# Binding a D-Ala-D-Ala carboxypeptidase family metallohydrolase

The target is a D-Ala-D-Ala carboxypeptidase family metallohydrolase from Pseudomonadota.

Target sequence: MNLSDHFTLSELTRSDTAARYAIRNVPDAAGIDKLRNLCQRVLEPVRAHYGRAVVVNSGYRSPALNAKIPGSSNTSQHTLCEAVDFEVPGIANGTVAAWVRDNLDFDQLILEAYTPGDPSSGWVHVSWRAAGRRGRKGQGGVLTMQRRRDAAGKLRTVYLPGLVQA

Starting minibinder: QFDSQPIIDRIFDEIEAFQAATAGDPGGAEADSRKVRVVPLPGEDERDAAYMAERRRQRRSNFLAAGFPEDHPVMRKFR

Predicted starting complex, target first:
């Protein structure tokens, strides 16, 4: 099923975890319409700008699938068909996130699991909803989720306002 | 314990409240938006490592499905 010119339902619902546990990961008709909206508002503009493949890492996650993913929220926008995690192979994730920040409307933009000094680390998380926070022209709704070592040398997750690459 | 979305929503709320409170300060809001803010996640030990491992496996699988073979330069981050 095509959601847009270049993105399919399969791409936005693919999960190796769902396959491993025989979990059905298919949204309802209203969810499919929301995924079409994400493709049109986010994925297609990014693809058009870079002229490159956009790899979707996570789109829709059913509640059952979401419960199997360690660290996932039961209220995640991925369970509502409102979020997509993606990368543009060959383009630094911070570069892609900055372009989204400056050019698109969104609810949340997160440069997620970013390791300072490694431009290929992490991924770009974008959510959209009709009513909610909207980031445009640098108004907000932007975070960086970094992976940093603490004083004991243990990796910790920290959230920083804005896009923080260094 | 790994319910990070309420934490993310709370962080966005805190940022918006801070920006609203400093809106009349031409230098303060910009300077503060660049400050490092540390928000620890509950139970980030082994559960955080498991989350990142799951995400790495899924990302690698989706790159392969998109047509990037294992020896392609963009795949180095998964090795």
């Amino acid at each position: 099923m095509n959601l847009s010119d270049h993105f399919t339902l399969s791409e936005l619902t693919r999960s190796d975890t769902a396959a491993r546990y025989a979990i059905r990961n298919v949204p309802d008709a209203a969810g499919i319409d929301k995924l079409r909206n994400l493709c049109q508002r986010v994925l297609e503009p990014v693809r058009a700008h870079y002229g490159r493949a956009v790899v979707v890492n996570s789109g829709y996650r059913s509640p059952a699938l979401n419960a199997k993913i360690p660290g996932s929220s039961n209220t995640s926008q991925h369970t509502l068909c409102e979020a997509v995690d993606f990368e543009v192979p060959g383009i630094a994730n911070g570069t892609v996130a900055a372009w989204v920040r400056d050019n698109l409307d969104f609810d949340q933009l997160i440069l997620e699991a970013y390791t300072p000094g490694d431009p290929s680390s992490g991924w770009v998380h974008v959510s959209w909803r009709a009513a909610g926070r909207r980031g445009r022209k640098g108004q907000g709704g932007v975070l960086t989720m970094q992976r940093r070592r603490d004083a004991a040398g243990k990796l910790r997750t920290v959230y920083l306002p804005g896009l923080v690459q260094a | 314990q790994f319910d990070s979305q309420p934490i993310i929503d709370r962080i966005f709320d805190e940022i918006e409240a801070f920006q609203a409170a400093t809106a009349g300060d031409p230098g303060g809001a910009e300077a503060d938006s660049r400050k490092v803010r540390v928000v620890p996640l509950p139970g980030e030990d082994e559960r955080d490592a498991a989350y990142m491992a799951e995400r790495r496996r899924q990302r690698r699988s989706n790159f392969l499905a998109a047509g990037f073979p294992e020896d392609h330069p963009v795949m180095r981050k998964f090795r």

All structures and binding outcomes here are computer predictions, not measurements.

## Around the target's Arg147 and Gln108

What do the binder substitutions R37F and D48W do together? Loop residue Arg37 only grazes the target's Val158 and Tyr159, while Asp48, in helix 3, makes a salt bridge with target Arg147 and a hydrogen bond to Thr157.

They bring a predicted gain, and this variant becomes the reference, the design that subsequent trials build on and are compared with. Phe37 lies against target Tyr159 and Pro161, pairing backbones with Tyr159, and Trp48 covers target Ala113, Met145 and Arg147. Both rings probably bury nonpolar surface, but their contributions cannot be separated.

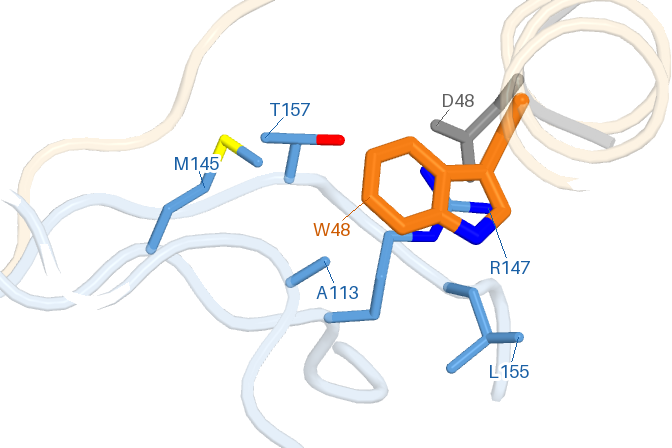
D48W, with the old side chain gray, the new one orange, and target residues including Ala113, Met145 and Arg147 blue. Only one of the repeated predictions is pictured each time, with dashes for its possible hydrogen bonds; the text follows the consensus of the predictions, so the two can differ.

How about D9T in helix 1, where Asp9 hydrogen-bonds to target Gln108 and pairs with Arg129?

Predicted binding is about the same, so the reference stays. Thr9 merely brushes target Arg134, suggesting that the aspartate's polar contacts add little net benefit.

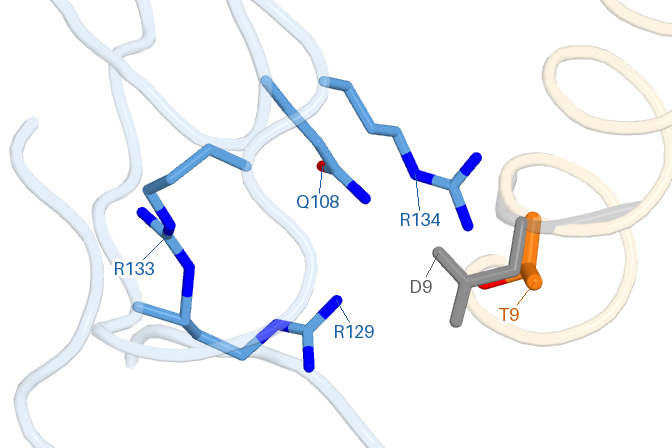
D9T beside target Gln108, Arg129 and Arg134.

What follows from I11V, W48D and K77T? Ile11 in helix 1 touches target Leu143 and Tyr159, Trp48 covers its patch, and Lys77 in helix 4 pairs with target Glu87 and touches Ser120.

The modelled interface deteriorates, and the set is dropped. Val11 keeps the same partners, Asp48 pairs with target Arg147 but leaves Ala113 and Met145, and Thr77 hydrogen-bonds to target Ser120 without the salt bridge. Losing the ring, the charge or some bulk at position 11 could each contribute.

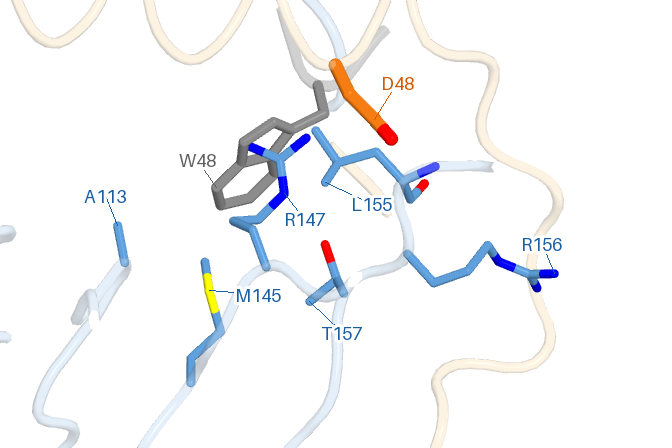
W48D near target Ala113, Met145 and Arg147.

## The binder's loops and third helix

Does V39I matter, given that loop residue Val39 rests on target Thr157 and Tyr159 and pairs backbones with Thr157?

The prediction hardly moves, and valine stays. Ile39 makes the same contacts, so its extra carbon apparently adds nothing useful.

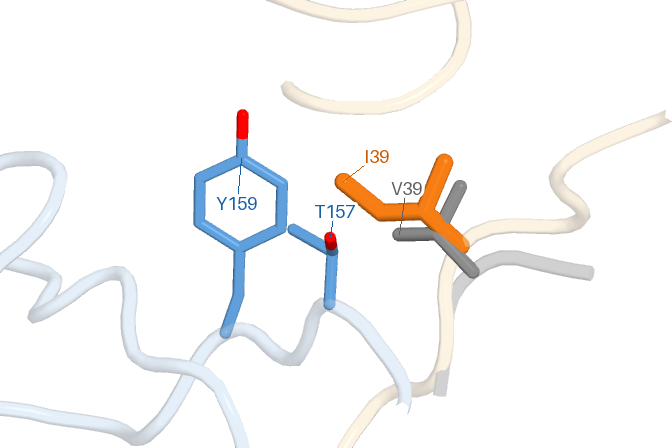
V39I against target Thr157 and Tyr159.

What happens at the N-terminus with Q1V, D3G and S4T? Gln1 touches target Ser72 and Ser73, Asp3 bonds with target Arg61 and Ser76, and Ser4 skims target Ser73 and Thr75.

There is no clear predicted gain or loss, and none is kept. Val1 reaches target His125, Gly3 makes backbone hydrogen bonds with target Gly71 and Ser73, and Thr4 remains peripheral. The new contacts may simply offset the old.

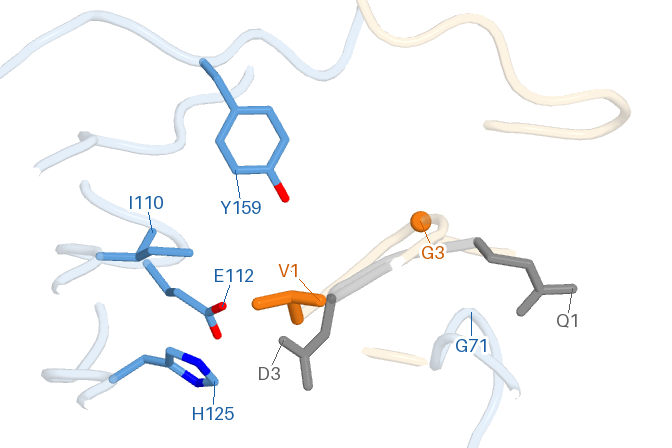
D3G and Q1V near target Gly71 and His125, with the old binder laid onto the new pose.

How do W48Y and V74A fare, when Trp48 spans target Ala113, Met145 and Arg147, and Val74 in helix 4 meets target Pro89?

Modelled binding holds level, leaving the reference in place. Tyr48 retains only target Arg147, and Ala74 still reaches Pro89. A smaller ring against the arginine may suffice.

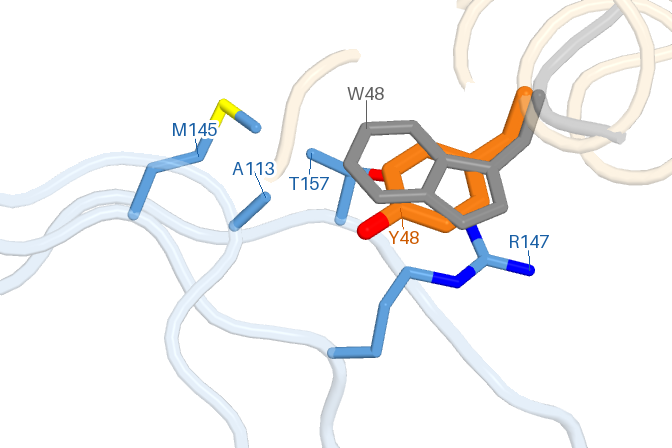
W48Y beside target Ala113, Met145 and Arg147.

And S4N, E54I and R55N? Ser4 is peripheral; in helix 3, Glu54 hydrogen-bonds to target Thr17 and touches Pro70, while Arg55 lies on target Trp123, close to the like charge of Arg61.

The predicted effect is negligible, so these are set aside. Asn4 meets target Ser73, Ile54 keeps Pro70 but loses the hydrogen bond, and Asn55 keeps Trp123. Relief from repulsion might be cancelled by the lost bond.

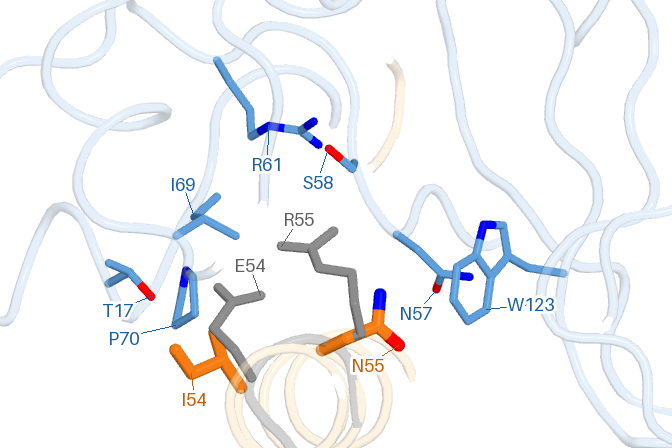
E54I and R55N among target Thr17, Arg61, Pro70 and Trp123.

What comes of V38W and A50V? Loop residue Val38 contacts target Arg156 and Val158, and Ala50 in helix 3 contacts target Pro70.

The model rates this much like the reference, which stands. Trp38 adds target Arg148, Arg149 and Asp150, while Val50 stays on Pro70. Those charged neighbours may offer a large ring little hydrophobic reward.

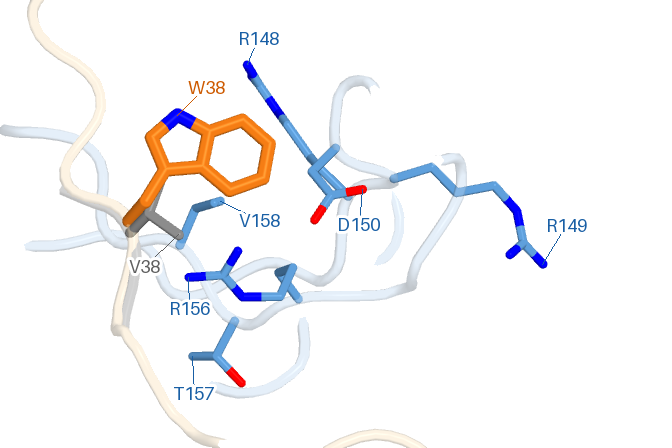
V38W with target Arg148, Arg149, Asp150, Arg156 and Val158.

## Around the target's Ser73 loop and Leu143

What does D3V do alone? In the N-terminal loop, Asp3 has a salt bridge with target Arg61 and a hydrogen bond to Ser76.

It is predicted to strengthen binding and joins the reference. Val3 sits against target Tyr159, its backbone bonds to target Ser73, and the binder's Gln1 gains bonds to that serine too. Since glycine, alongside other substitutions, gave no gain, nonpolar packing may matter beyond removing the charge.

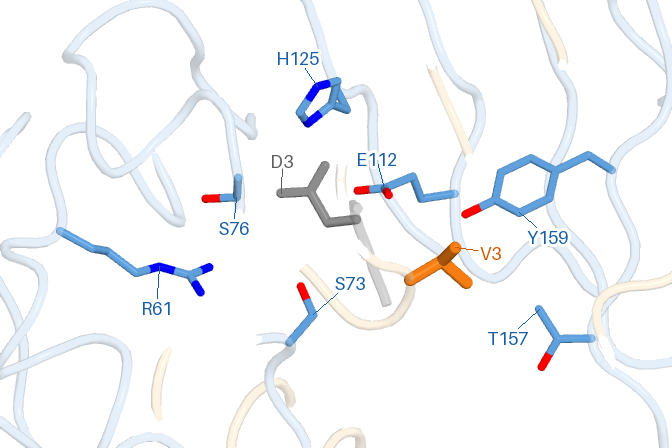
D3V among target Arg61, Ser73, Ser76 and Tyr159.

Where do S4D, D32L and R55Q lead? Ser4 skims target Ser73 and Thr75, and Asp32 in helix 2 scarcely reaches target Pro161. Arg55 lies on target Trp123, here pairing with Asp85 but still near Arg61.

The modelled interface improves, and all three carry forward. Asp4 hydrogen-bonds to the backbone of target Asn74, Leu32 settles on Pro161, and Gln55 keeps Trp123 without either charge interaction. Each plausibly helps, though none is tested alone.

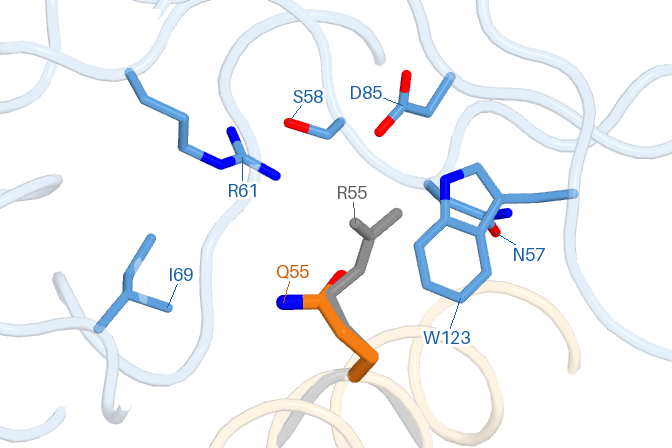
R55Q near target Arg61, Asp85 and Trp123.

What would you expect from D4K, F12E and L32F? Asp4 and Leu32 hold the contacts just described, while Phe12 in helix 1 nestles among target Gln108, Ile110, Arg134, Gly141, Val142 and Leu143.

The result is a predicted loss, so the reference is unchanged. Lys4 touches target Ser73, and Phe32 keeps Pro161. Glu12 forms salt bridges with target Arg133 and Arg134, plus hydrogen bonds, but abandons Ile110, Val142 and Leu143. Polar contacts probably cannot repay that lost burial, although the other substitutions may share the cost.

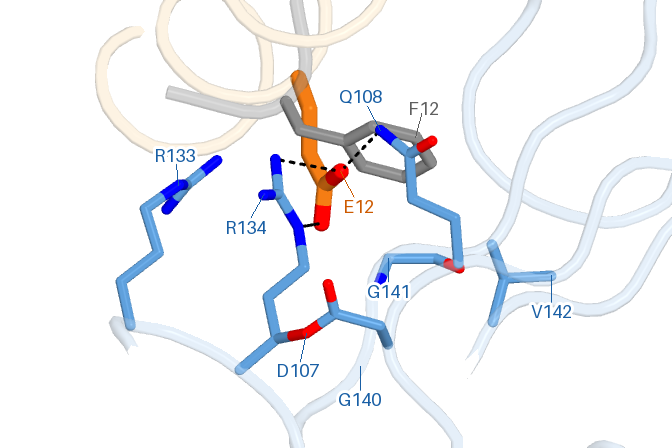
F12E beside target Gln108, Arg133, Arg134 and Gly141.

## Around the target's Glu87 and Gly71

How does helix 3 respond to S61R, N62R and F63Y? Ser61 hydrogen-bonds to target Arg14 and Asp16, and Asn62 to target Arg14 and the backbone of Val56 and Asn57. Phe63 rests on target Val55, Glu87 and Pro89.

Predicted binding is essentially unchanged, and the trio is not adopted. Both arginines pair with target Asp16, and Tyr63 adds a hydrogen bond to Glu87. However, Arg62 gives up the backbone bonds and approaches the target's positive Arg14, perhaps erasing any benefit.

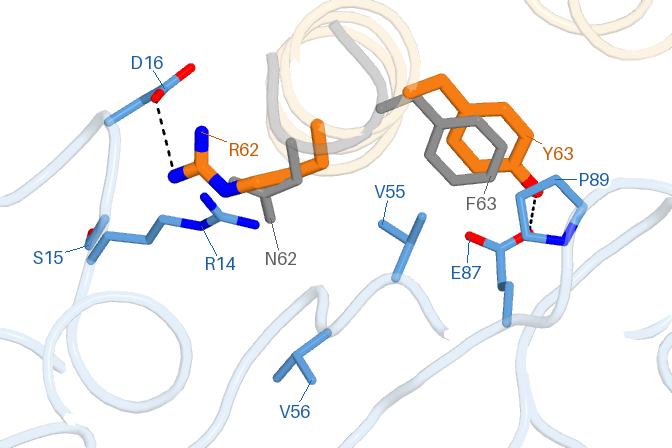
N62R and F63Y with target Arg14, Asp16, Val55 and Glu87.

What of W48F and K77R, with Trp48 on target Ala113, Met145 and Arg147, and Lys77 bonded to target Glu87 and the Ser120 backbone?

The prediction is roughly a tie, so neither is kept. Phe48 contacts only target Arg147, and Arg77 preserves the salt bridge. A ring and a positive charge seem to matter more than the exact residues.

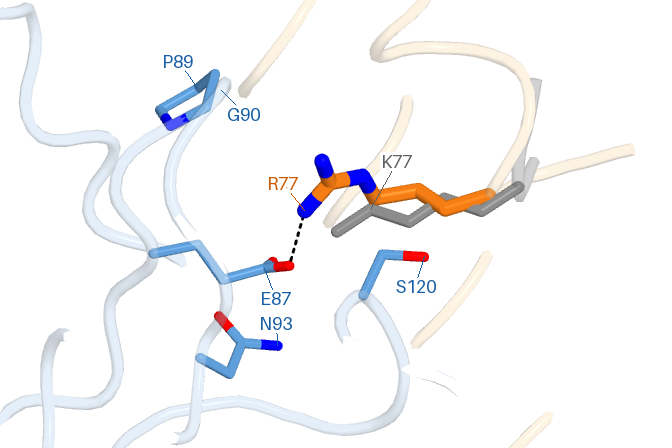
K77R near target Glu87 and Ser120.

Which way do R47L and Y51Q go? In helix 3, Arg47 hydrogen-bonds to the backbone of target Gly71, and Tyr51 lies against target Gly71, Ser72 and Trp123.

The pair is predicted to diminish binding and is discarded. Leu47 makes almost no contact, while Gln51 shifts to target Pro70 and bonds to its backbone. Either the missing arginine bond or the missing ring could be responsible.

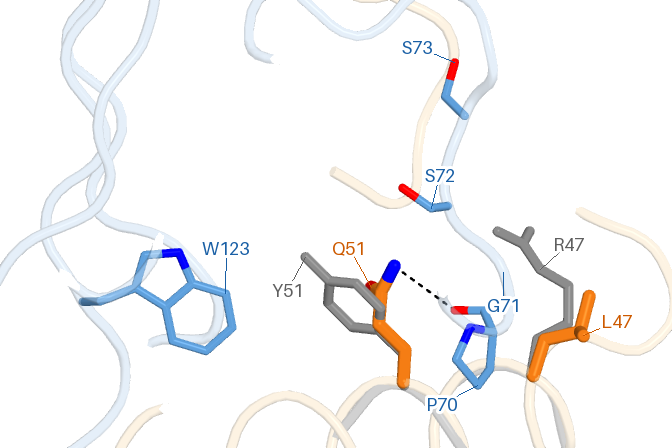
Y51Q and R47L beside target Pro70, Gly71 and Trp123.

What about Y51T with R57A? Tyr51 has those same partners, and Arg57, further along the helix, sits near the target's positive Arg20.

A predicted loss follows, and the reference stands. Thr51 touches only target Pro70, and Ala57 just grazes Asp16. Removing a likely repulsion should not hurt, so suspicion falls on losing Tyr51, though it never changes alone.

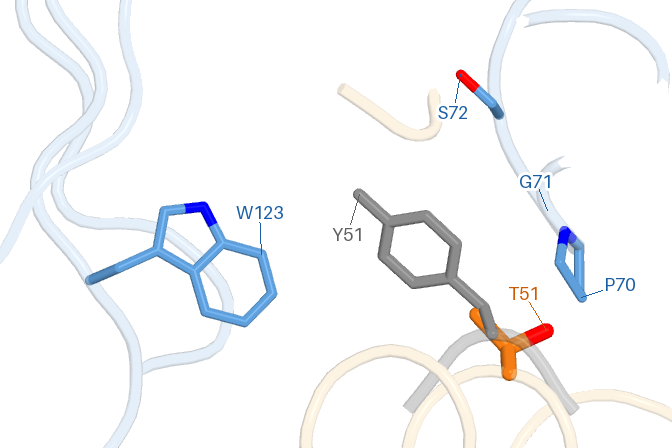
Y51T near target Pro70, Gly71, Ser72 and Trp123.

## The interface as a whole

The best design combines D3V, S4D, D32L, R37F, D48W and R55Q, for a large predicted gain over the start.

Final sequence: QFVDQPIIDRIFDEIEAFQAATAGDPGGAEALSRKVFVVPLPGEDERWAAYMAEQRRQRRSNFLAAGFPEDHPVMRKFR

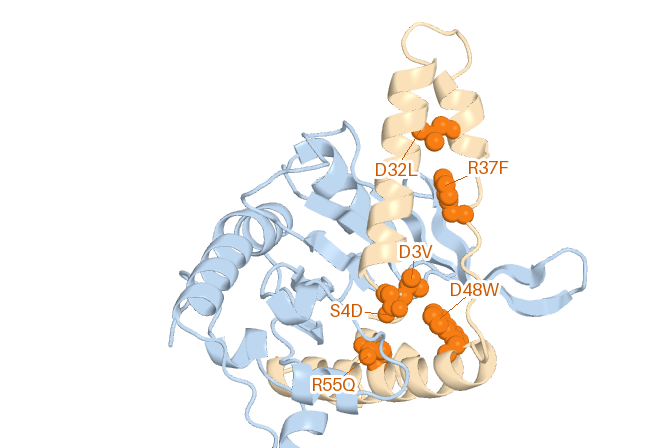
The final complex, with the target pale blue, the binder pale orange, and side chains that differ from the start as orange spheres.

What, then, does this target want? With the caution that most substitutions come in groups, the predictions favor aromatic binder residues: Phe12 by target Ile110 and Leu143, Phe37 on target Tyr159 and Pro161, a ring at position 48 against target Arg147, and Tyr51 by target Gly71 and Trp123. They also favor nonpolar Val3 and Leu32, facing target Tyr159 and Pro161 respectively.

Among the binder's polar positions, the favored design has a hydrogen-bond acceptor at 4, neutral glutamine at 55, arginine at 47 reaching the target's backbone, and a positive charge at 77 for target Glu87. The predictions argue against trading the rings at 12, 48 or 51 for smaller polar or acidic side chains, and show no clear reward for extra bulk at 38 and 39 or added salt bridges at 61 and 62.